How does a binder grip a surface where small alanines and prolines lie among charged and polar side chains? That is the problem at this largely helical site on lactoylglutathione lyase from Sphingomonadales. The structures and effects on binding described here are computed, not measured.

Target: MSSILTHLTIGSNDLKKARAFYDAILAPLGIKLIREVEGQRLAYGKDGEEGRIIIVKPINGEVASAGNGITIGLAAPSDQAVDAFYEAGLANGGKDAGEPGPRPAANNSRGAYLYDPDGNKICAFNFK

Starting 84-residue minibinder: GLENLSAEELEEIAKKRAEEYLRKNYGEVDEKKLRRVTERYFMILLIAYMTFFSKKKYNSLPKEIQERIEKFAKESKIPLYFKR

The predicted pose of the binder on its target:
């Protein structure tokens, strides 16, 4: 994230649901809530990195929706962190989008995919 | 959801998931593999459901379970962040 992205902004229709989900899936990846502006936005970051994941209600005031074909990929520090990311999401308002397992296109690296509460597709990978 | 369950209830869920995984992937349930896979699921569930949302709930776990969580998290490079 921090090497080529300054930030990601992800639209949410319910910031309380989003916080429950993102707190849970990001913690095993070492990514924590840095700032919350109540009712407006959440900002997540990782120690020692400048990049941010921002969860916000759409600025144009319309309903947030997922972009078809977009997948947000996050780095996991271990295979176990990939699994924890996945289980935490299912427990906190996420939906299955691909169970933890090896991915041939990623040199059999372990990855897992989730839909967030608004249908945004997020994955975690432990690349070899 | 599962975040309201006791550690014992989560361990039973972990055992069921481990049995399903082993039967699906190996056709049978080997006891040594069952113990190993159950422990992995149990630690993941505890981390996912209890540890990341409440320091108070973590502190209420038996000390032995806390030590197992901490060992698993260290070996897995999962930081244990508490909101309080």
């Amino acid at each position: 994230m921090s090497s080529i992205l300054t930030h990601l902004t992800i639209g949410s229709n319910d910031l309380k649901k989003a916080r429950a989900f993102y707190d849970a899936i990001l913690a095993p990846l070492g990514i924590k809530l840095i700032r919350e502006v109540e009712g407006q936005r959440l900002a997540y970051g990782k120690d020692g990195e400048e990049g941010r994941i921002i969860i916000v209600k759409p600025i144009n005031g319309e309903v947030a929706s997922a972009g078809n074909g977009i997948t947000i990929g996050l780095a996991a520090p271990s295979d176990q962190a990939v699994d924890a990311f996945y289980e935490a999401g299912l427990a906190n308002g996420g939906k299955d989008a691909g169970e933890p397992g090896p991915r041939p296109a990623a040199n059999n690296s372990r990855g897992a995919y989730l839909y967030d509460p608004d249908g945004n597709k997020i994955c975690a990978f432990n690349f070899k | 959801g599962l975040e309201n369950l006791s550690a014992e209830e989560l361990e039973e869920i972990a055992k069921k998931r481990a049995e399903e995984y082993l039967r699906k992937n190996y056709g049978e349930v080997d006891e040594k593999k069952l113990r190993r896979v159950t422990e992995r699921y149990f630690m993941i569930l505890l981390i996912a459901y209890m540890t990341f949302f409440s320091k108070k709930k973590y502190n209420s776990l038996p000390k032995e379970i806390q030590e197992r969580i901490e060992k698993f998290a260290k070996e897995s490079k999962i930081p244990l962040y508490f909101k309080r």

All mutations are in the binder, and each mutant is made from, and compared with, the best design so far.

Do Ile78 to Phe and Lys83 to Gln tend to improve or spoil binding?

Result: They spoil predicted binding. Binder Ile78, in a loop, nestles against target Pro28, Gln80 and Ala81, while binder Lys83 only grazes target Arg19 and Asp23. The mutant cannot be placed reliably. A rigid ring may fit poorly at 78, though either mutation could be responsible.

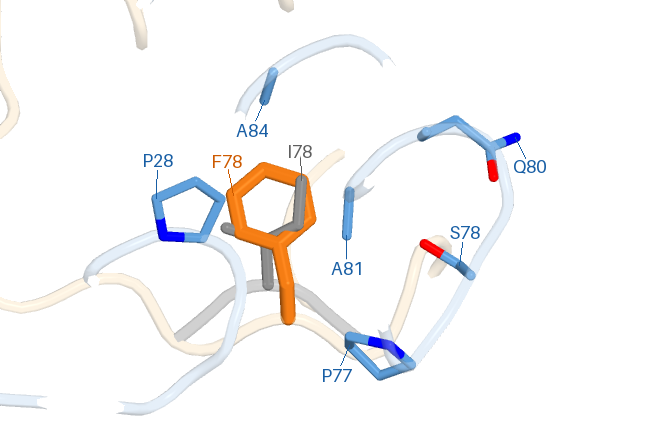
Ile78 to Phe near target Pro28, Gln80 and Ala81, with the old side chain gray, the new one orange and target residues blue. The close-ups each come from a single predicted structure, whose polar contacts are dashed; only those that persist from model to model count as bonds in the text.

Should we expect Asp30 to Asn with Ala73 to Ser to change binding?

Result: Yes, the prediction changes for the worse. Neither position holds a target contact before or after, and binder Tyr81 even gains a hydrogen bond to the backbone of target Gly30. The contacts do not explain the loss.

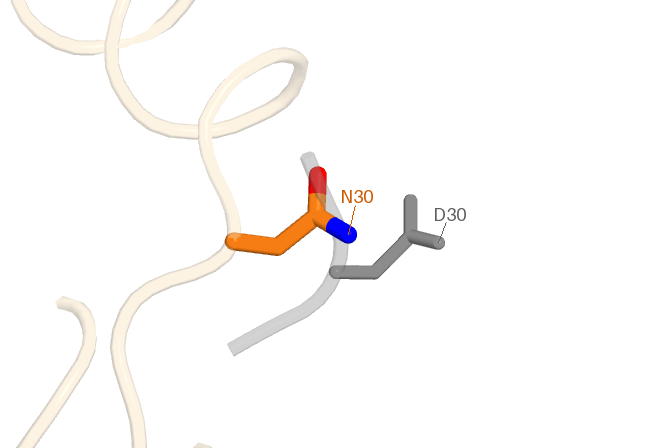
Asp30 to Asn, with no target residue close enough to draw.

How do Arg40 to Gln and Phe53 to Thr look for binding?

Result: Unremarkable, with predicted binding about unchanged. Arg40, on the binder's second helix, touches target Gln80 and forms a salt bridge with target Asp83, but sits near positive target Arg110. Glutamine merely brushes Gln80, so lost attraction and relieved repulsion may cancel. Position 53 stays unengaged.

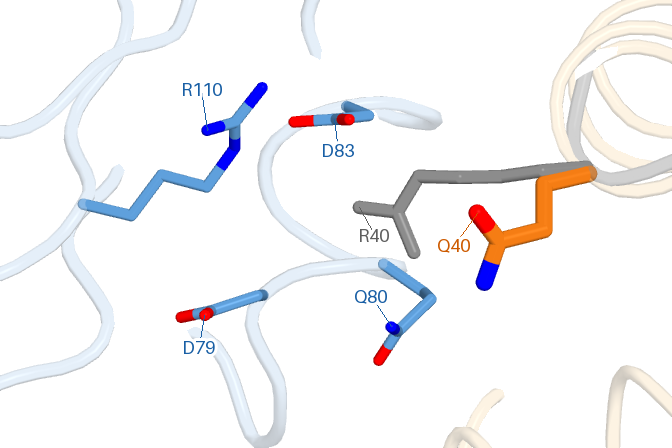
Arg40 to Gln near target Gln80, Asp83 and Arg110.

Do Arg40 to Asp and Phe53 to Tyr compromise binding?

Result: No, modelled binding roughly matches the best design so far. Neither new side chain makes a lasting target contact, which again suggests that binder Arg40 brings little net benefit here.

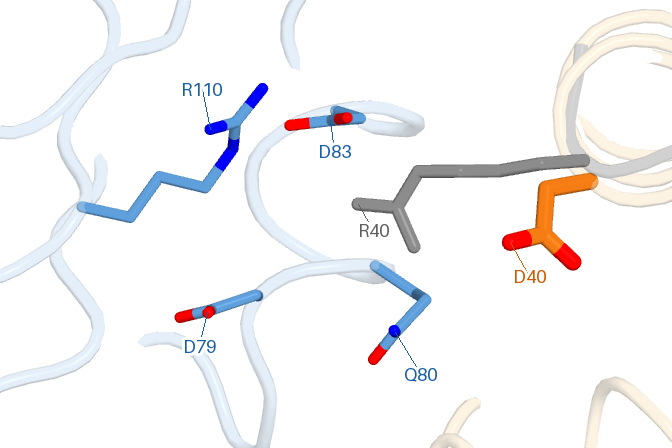
Arg40 to Asp near target Gln80, Asp83 and Arg110.

Does the mutant with Arg17 to Glu and Phe72 to Leu lose affinity?

Result: Yes, predicted affinity falls sharply. Binder Arg17 pairs with negative target Glu87, and binder Phe72 rests against target Gln80. No dependable pose emerges for the mutant. Charge reversal could turn attraction into repulsion, but losing the ring may also matter.

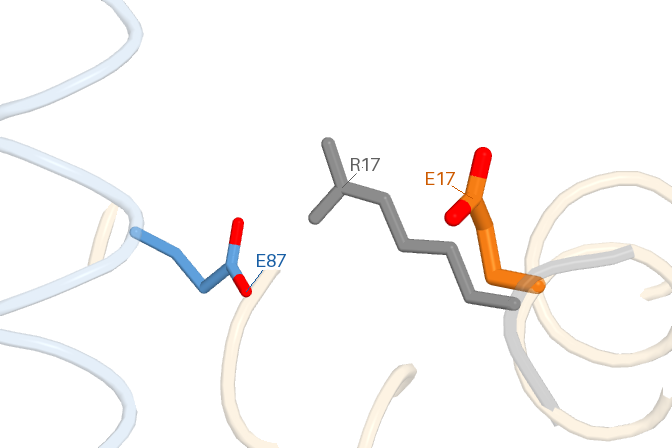
Arg17 to Glu near target Glu87, overlaid on the earlier pose.

Is binding worse or better with Ile44 to Lys, Tyr49 to Ile and Ile78 to Thr?

Result: Far worse, by prediction. Binder Ile44 lies across target Asp83, Ala84 and Glu87, and binder Tyr49 covers target Ala91. The mutant's placement is uncertain. Putting charge at 44 and a hydroxyl at 78 plausibly weakens nonpolar packing over the target's alanines.

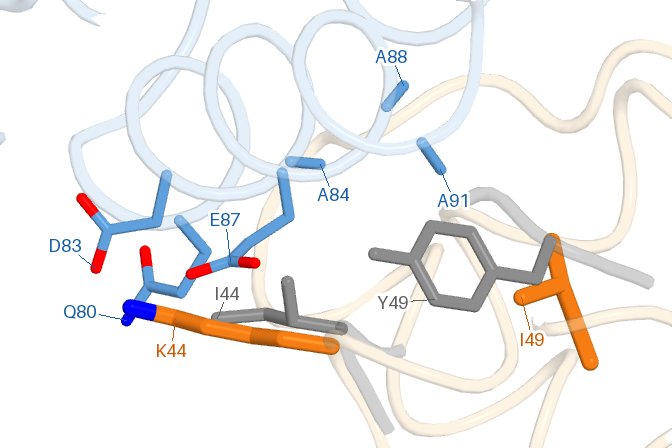
Ile44 to Lys and Tyr49 to Ile near target Ala84, Glu87 and Ala91, overlaid on the earlier pose.

Do Ala48 to Pro, Lys77 to Gln and Tyr81 to Phe improve or spoil binding?

Result: They seem to do neither in the prediction. The binder shifts. Its residue 48 keeps target Ala88 but trades Glu87 for Ala24, its Gln77 hydrogen-bonds to the backbone of target Pro77, and its Phe81 spreads beyond target Lys32 to Ala27, Gly30 and Ile31. Binder Lys24 gains a salt bridge to target Glu99, while binder Tyr49 leaves target Ala91. Gains and losses apparently balance, and the starting design stays.

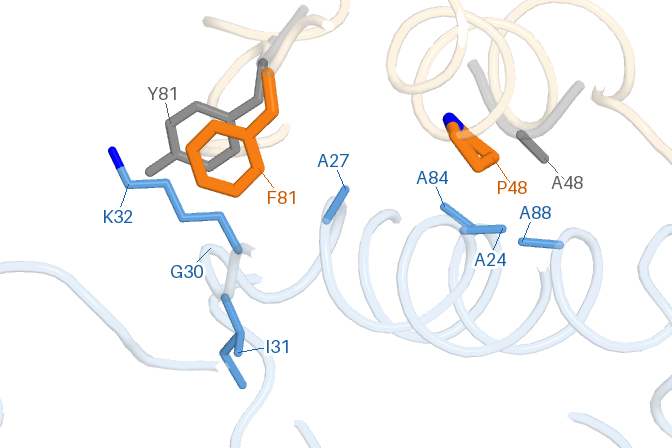
Tyr81 to Phe and Ala48 to Pro near target Ala24, Ala27, Lys32 and Ala88.

Should Ser76 to Tyr with Tyr81 to Glu leave binding intact, or change it?

Result: Expect a change for the worse. Binder residue 76 keeps its backbone hydrogen bond to target Ser78 and its contact with Gln80. Binder Glu81 touches target Ala27 and replaces tyrosine's packing against target Lys32 with a salt bridge, which may not repay the loss of the ring.

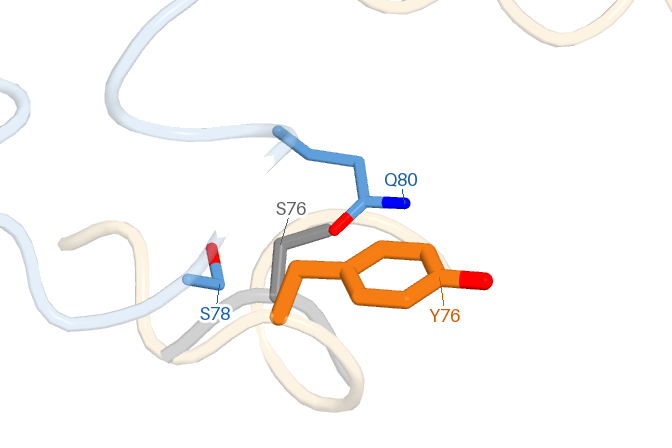
Ser76 to Tyr near target Ser78 and Gln80.

How do Arg17 to Glu, Ala48 to Ile and Phe52 to Leu look for binding?

Result: Poor; computed binding deteriorates greatly, and no reliable pose is found. Binder Ala48 sits against target Glu87 and Ala88, where isoleucine may be too bulky, while binder Phe52 has no stable contact. The repeated charge reversal at 17 is another suspect.

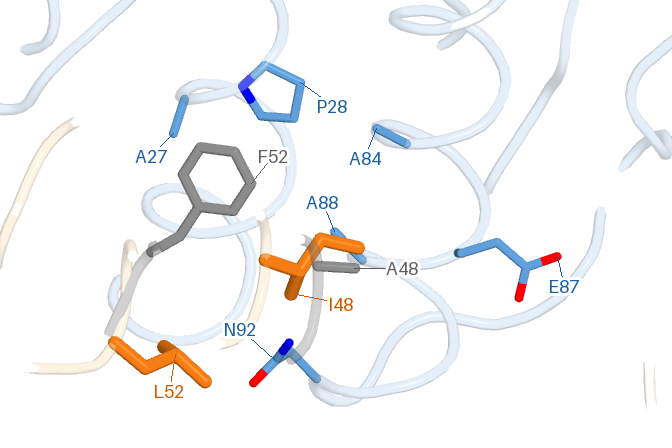
Ala48 to Ile and Phe52 to Leu near target Glu87, Ala88 and Asn92.

Do Tyr49 to Arg, Ser76 to Leu and Ile78 to His compromise binding?

Result: Yes, severely in the prediction. All three original side chains touch the target, and the mutant cannot be positioned with confidence. More polar groups at 49 and 78 may suit target Ala91, Pro28 and Ala81 poorly.

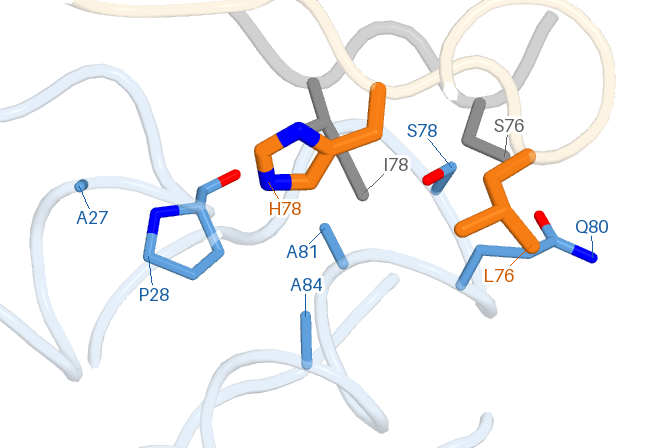
Ile78 to His and Ser76 to Leu near target Pro28, Ser78, Gln80 and Ala81.

Does the mutant with Ala48 to Ile, Ser76 to Val and Tyr81 to Gln lose affinity?

Result: Yes, much predicted affinity is lost. Its contacts are unresolved. Crowding beside target Ala88 and removal of the ring beside target Lys32 would both fit earlier losses, but neither is tested alone.

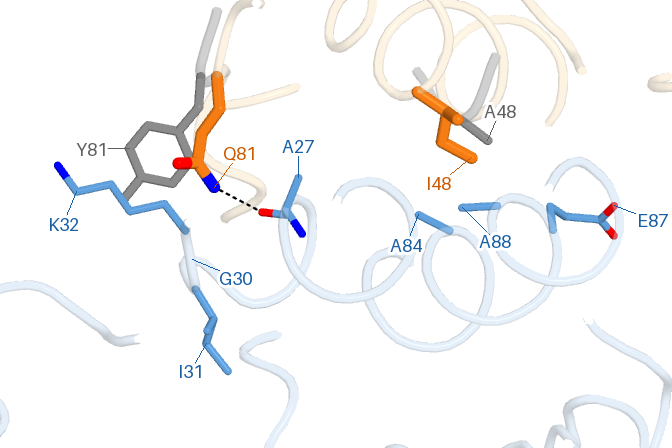
Tyr81 to Gln and Ala48 to Ile near target Lys32, Glu87 and Ala88.

Is binding worse or better with Arg40 to His and Lys83 to Leu?

Result: Better, as modelled, and both mutations carry forward. Binder His40 hydrogen-bonds to target Asp83 without arginine's like-charge encounter with target Arg110. Binder Leu83 settles against target Asp23, which lysine only skimmed, and binder Ile44 adds contact with target Gln80. Less repulsion and closer packing could each contribute.

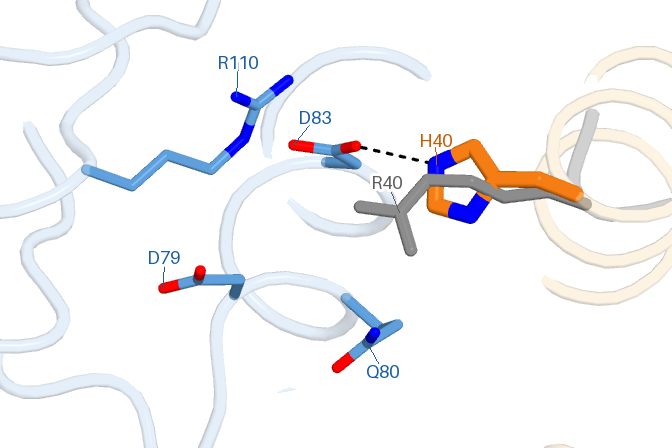
Arg40 to His near target Gln80, Asp83 and Arg110.

Do Lys24 to Gly, Lys77 to Ile and Tyr81 to Phe tend to improve or spoil binding?

Result: They badly spoil predicted binding, leaving no trustworthy pose. Beforehand, binder Lys77 meets target Pro77, and binder Tyr81 meets target Ala27 and Lys32. Phe81 appeared earlier in a tolerated combination. Binder Lys24 lacks a steady partner, but glycine there might loosen the first helix.

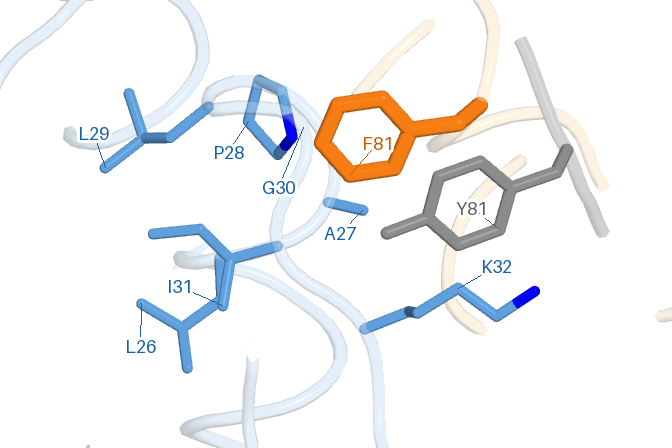
Tyr81 to Phe near target Ala27, Gly30 and Lys32, overlaid on the earlier pose.

Should we expect Lys24 to Arg with His40 to Arg to change binding?

Result: Yes, computed binding worsens. Binder Arg24 finds no partner, while Arg40 regains both the salt bridge to target Asp83 and the unfavorable proximity of target Arg110. Binder Ile44, Ile78 and Tyr81 each lose some packing, which may outweigh a new contact between binder Phe82 and target Ala27.

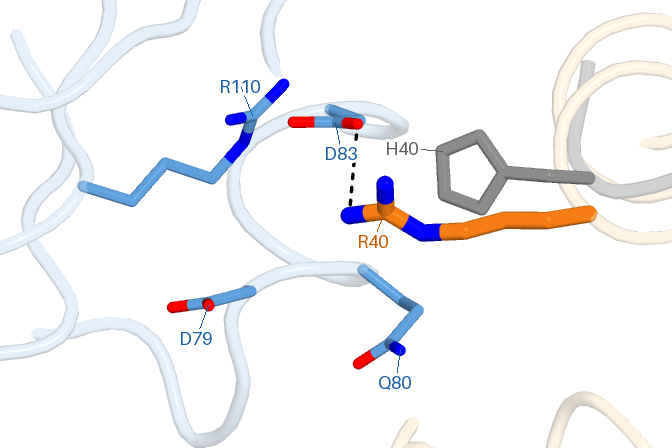
His40 to Arg near target Gln80, Asp83 and Arg110.

How do Leu22 to Ala, Lys24 to Arg and His40 to Arg look for binding?

Result: Very promising: predicted binding improves greatly, and all three carry forward. Binder Arg24 now forms a salt bridge with target Glu99, while Arg40 only grazes target Gln80 and Asp83. Binder Tyr41 hydrogen-bonds to target Glu87, which binder Ile44 releases, and binder Ala48 reaches target Ala84. Only Leu22 to Ala separates this mutant from the previous one, so it makes the difference in this background. Since residue 22 has no steady target contact, the smaller side chain presumably lets the binder's helices settle differently.

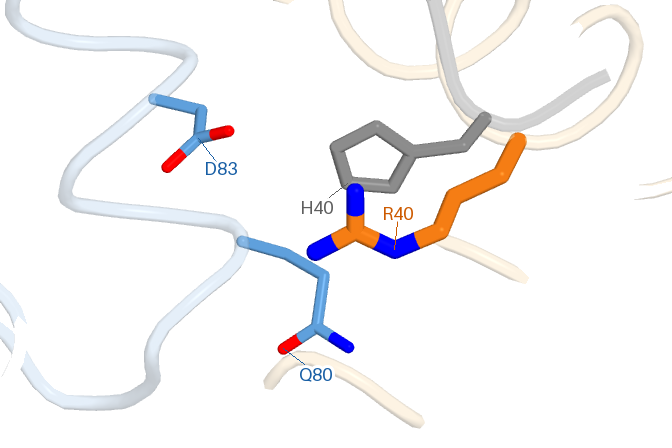
His40 to Arg near target Gln80 and Asp83.

Do Tyr49 to Leu and Ile78 to Leu compromise binding?

Result: Yes, the predicted loss is large. Binder Leu49 scarcely reaches target Ala91, which tyrosine covered. Binder Leu78 keeps target Pro28 and Ala81 and adds Gln80, but binder Pro79 slides from target Gly30 to Pro28, and binder Tyr81 loses target Lys32. Reach and branching may matter even among hydrophobic side chains.

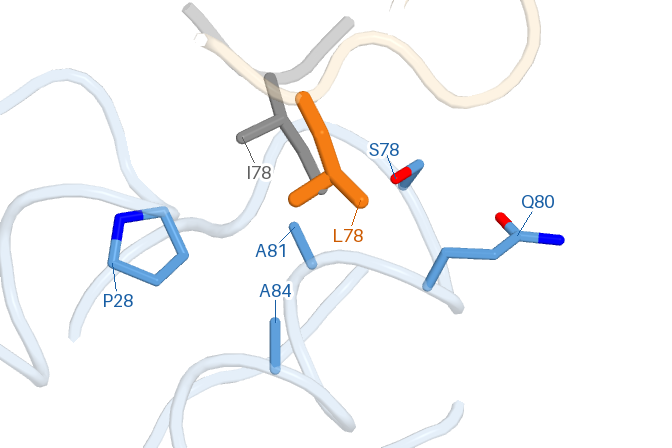
Ile78 to Leu near target Pro28, Gln80 and Ala81.

The best design overall carries Leu22 to Ala, Lys24 to Arg and Lys83 to Leu, with Arg40 restored, and is predicted to bind far better than the start.

Final design: GLENLSAEELEEIAKKRAEEYARRNYGEVDEKKLRRVTERYFMILLIAYMTFFSKKKYNSLPKEIQERIEKFAKESKIPLYFLR

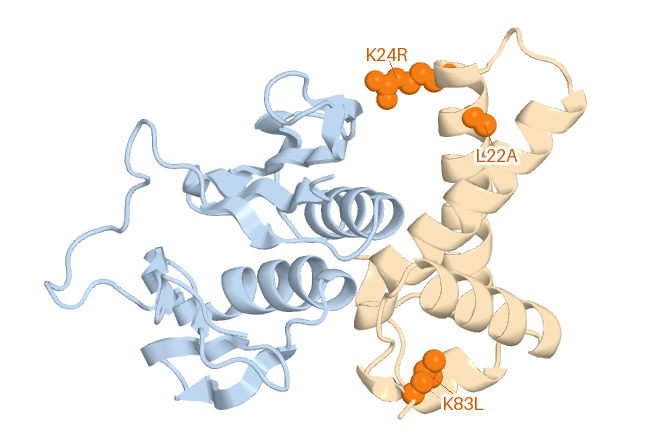
The final complex, with the target pale blue, the binder pale orange and side chains that differ from the start as orange spheres.

The predictions favor a binder that covers the target's alanines closely: aliphatic Ile44 over target Ala84, small Ala48 over target Ala84 and Ala88, and aromatic Tyr49 and Phe52 over target Ala91. In the binder's loop, they favor branched Ile78 against target Pro28 and Ala81, and a ring at 81 beside target Lys32. Polar links surround this packing, from binder Arg24, Tyr41 and Ser76 to target Glu99, Glu87 and Ser78 respectively, the first two appearing with a small residue at 22. Binder position 40 accepts varied chemistry, depending on its surroundings. The mutations to avoid, although tested only in combinations, are glutamate at 17, lysine at 44, isoleucine at 48, loss of the ring at 49 or 81, and replacement of Ile78.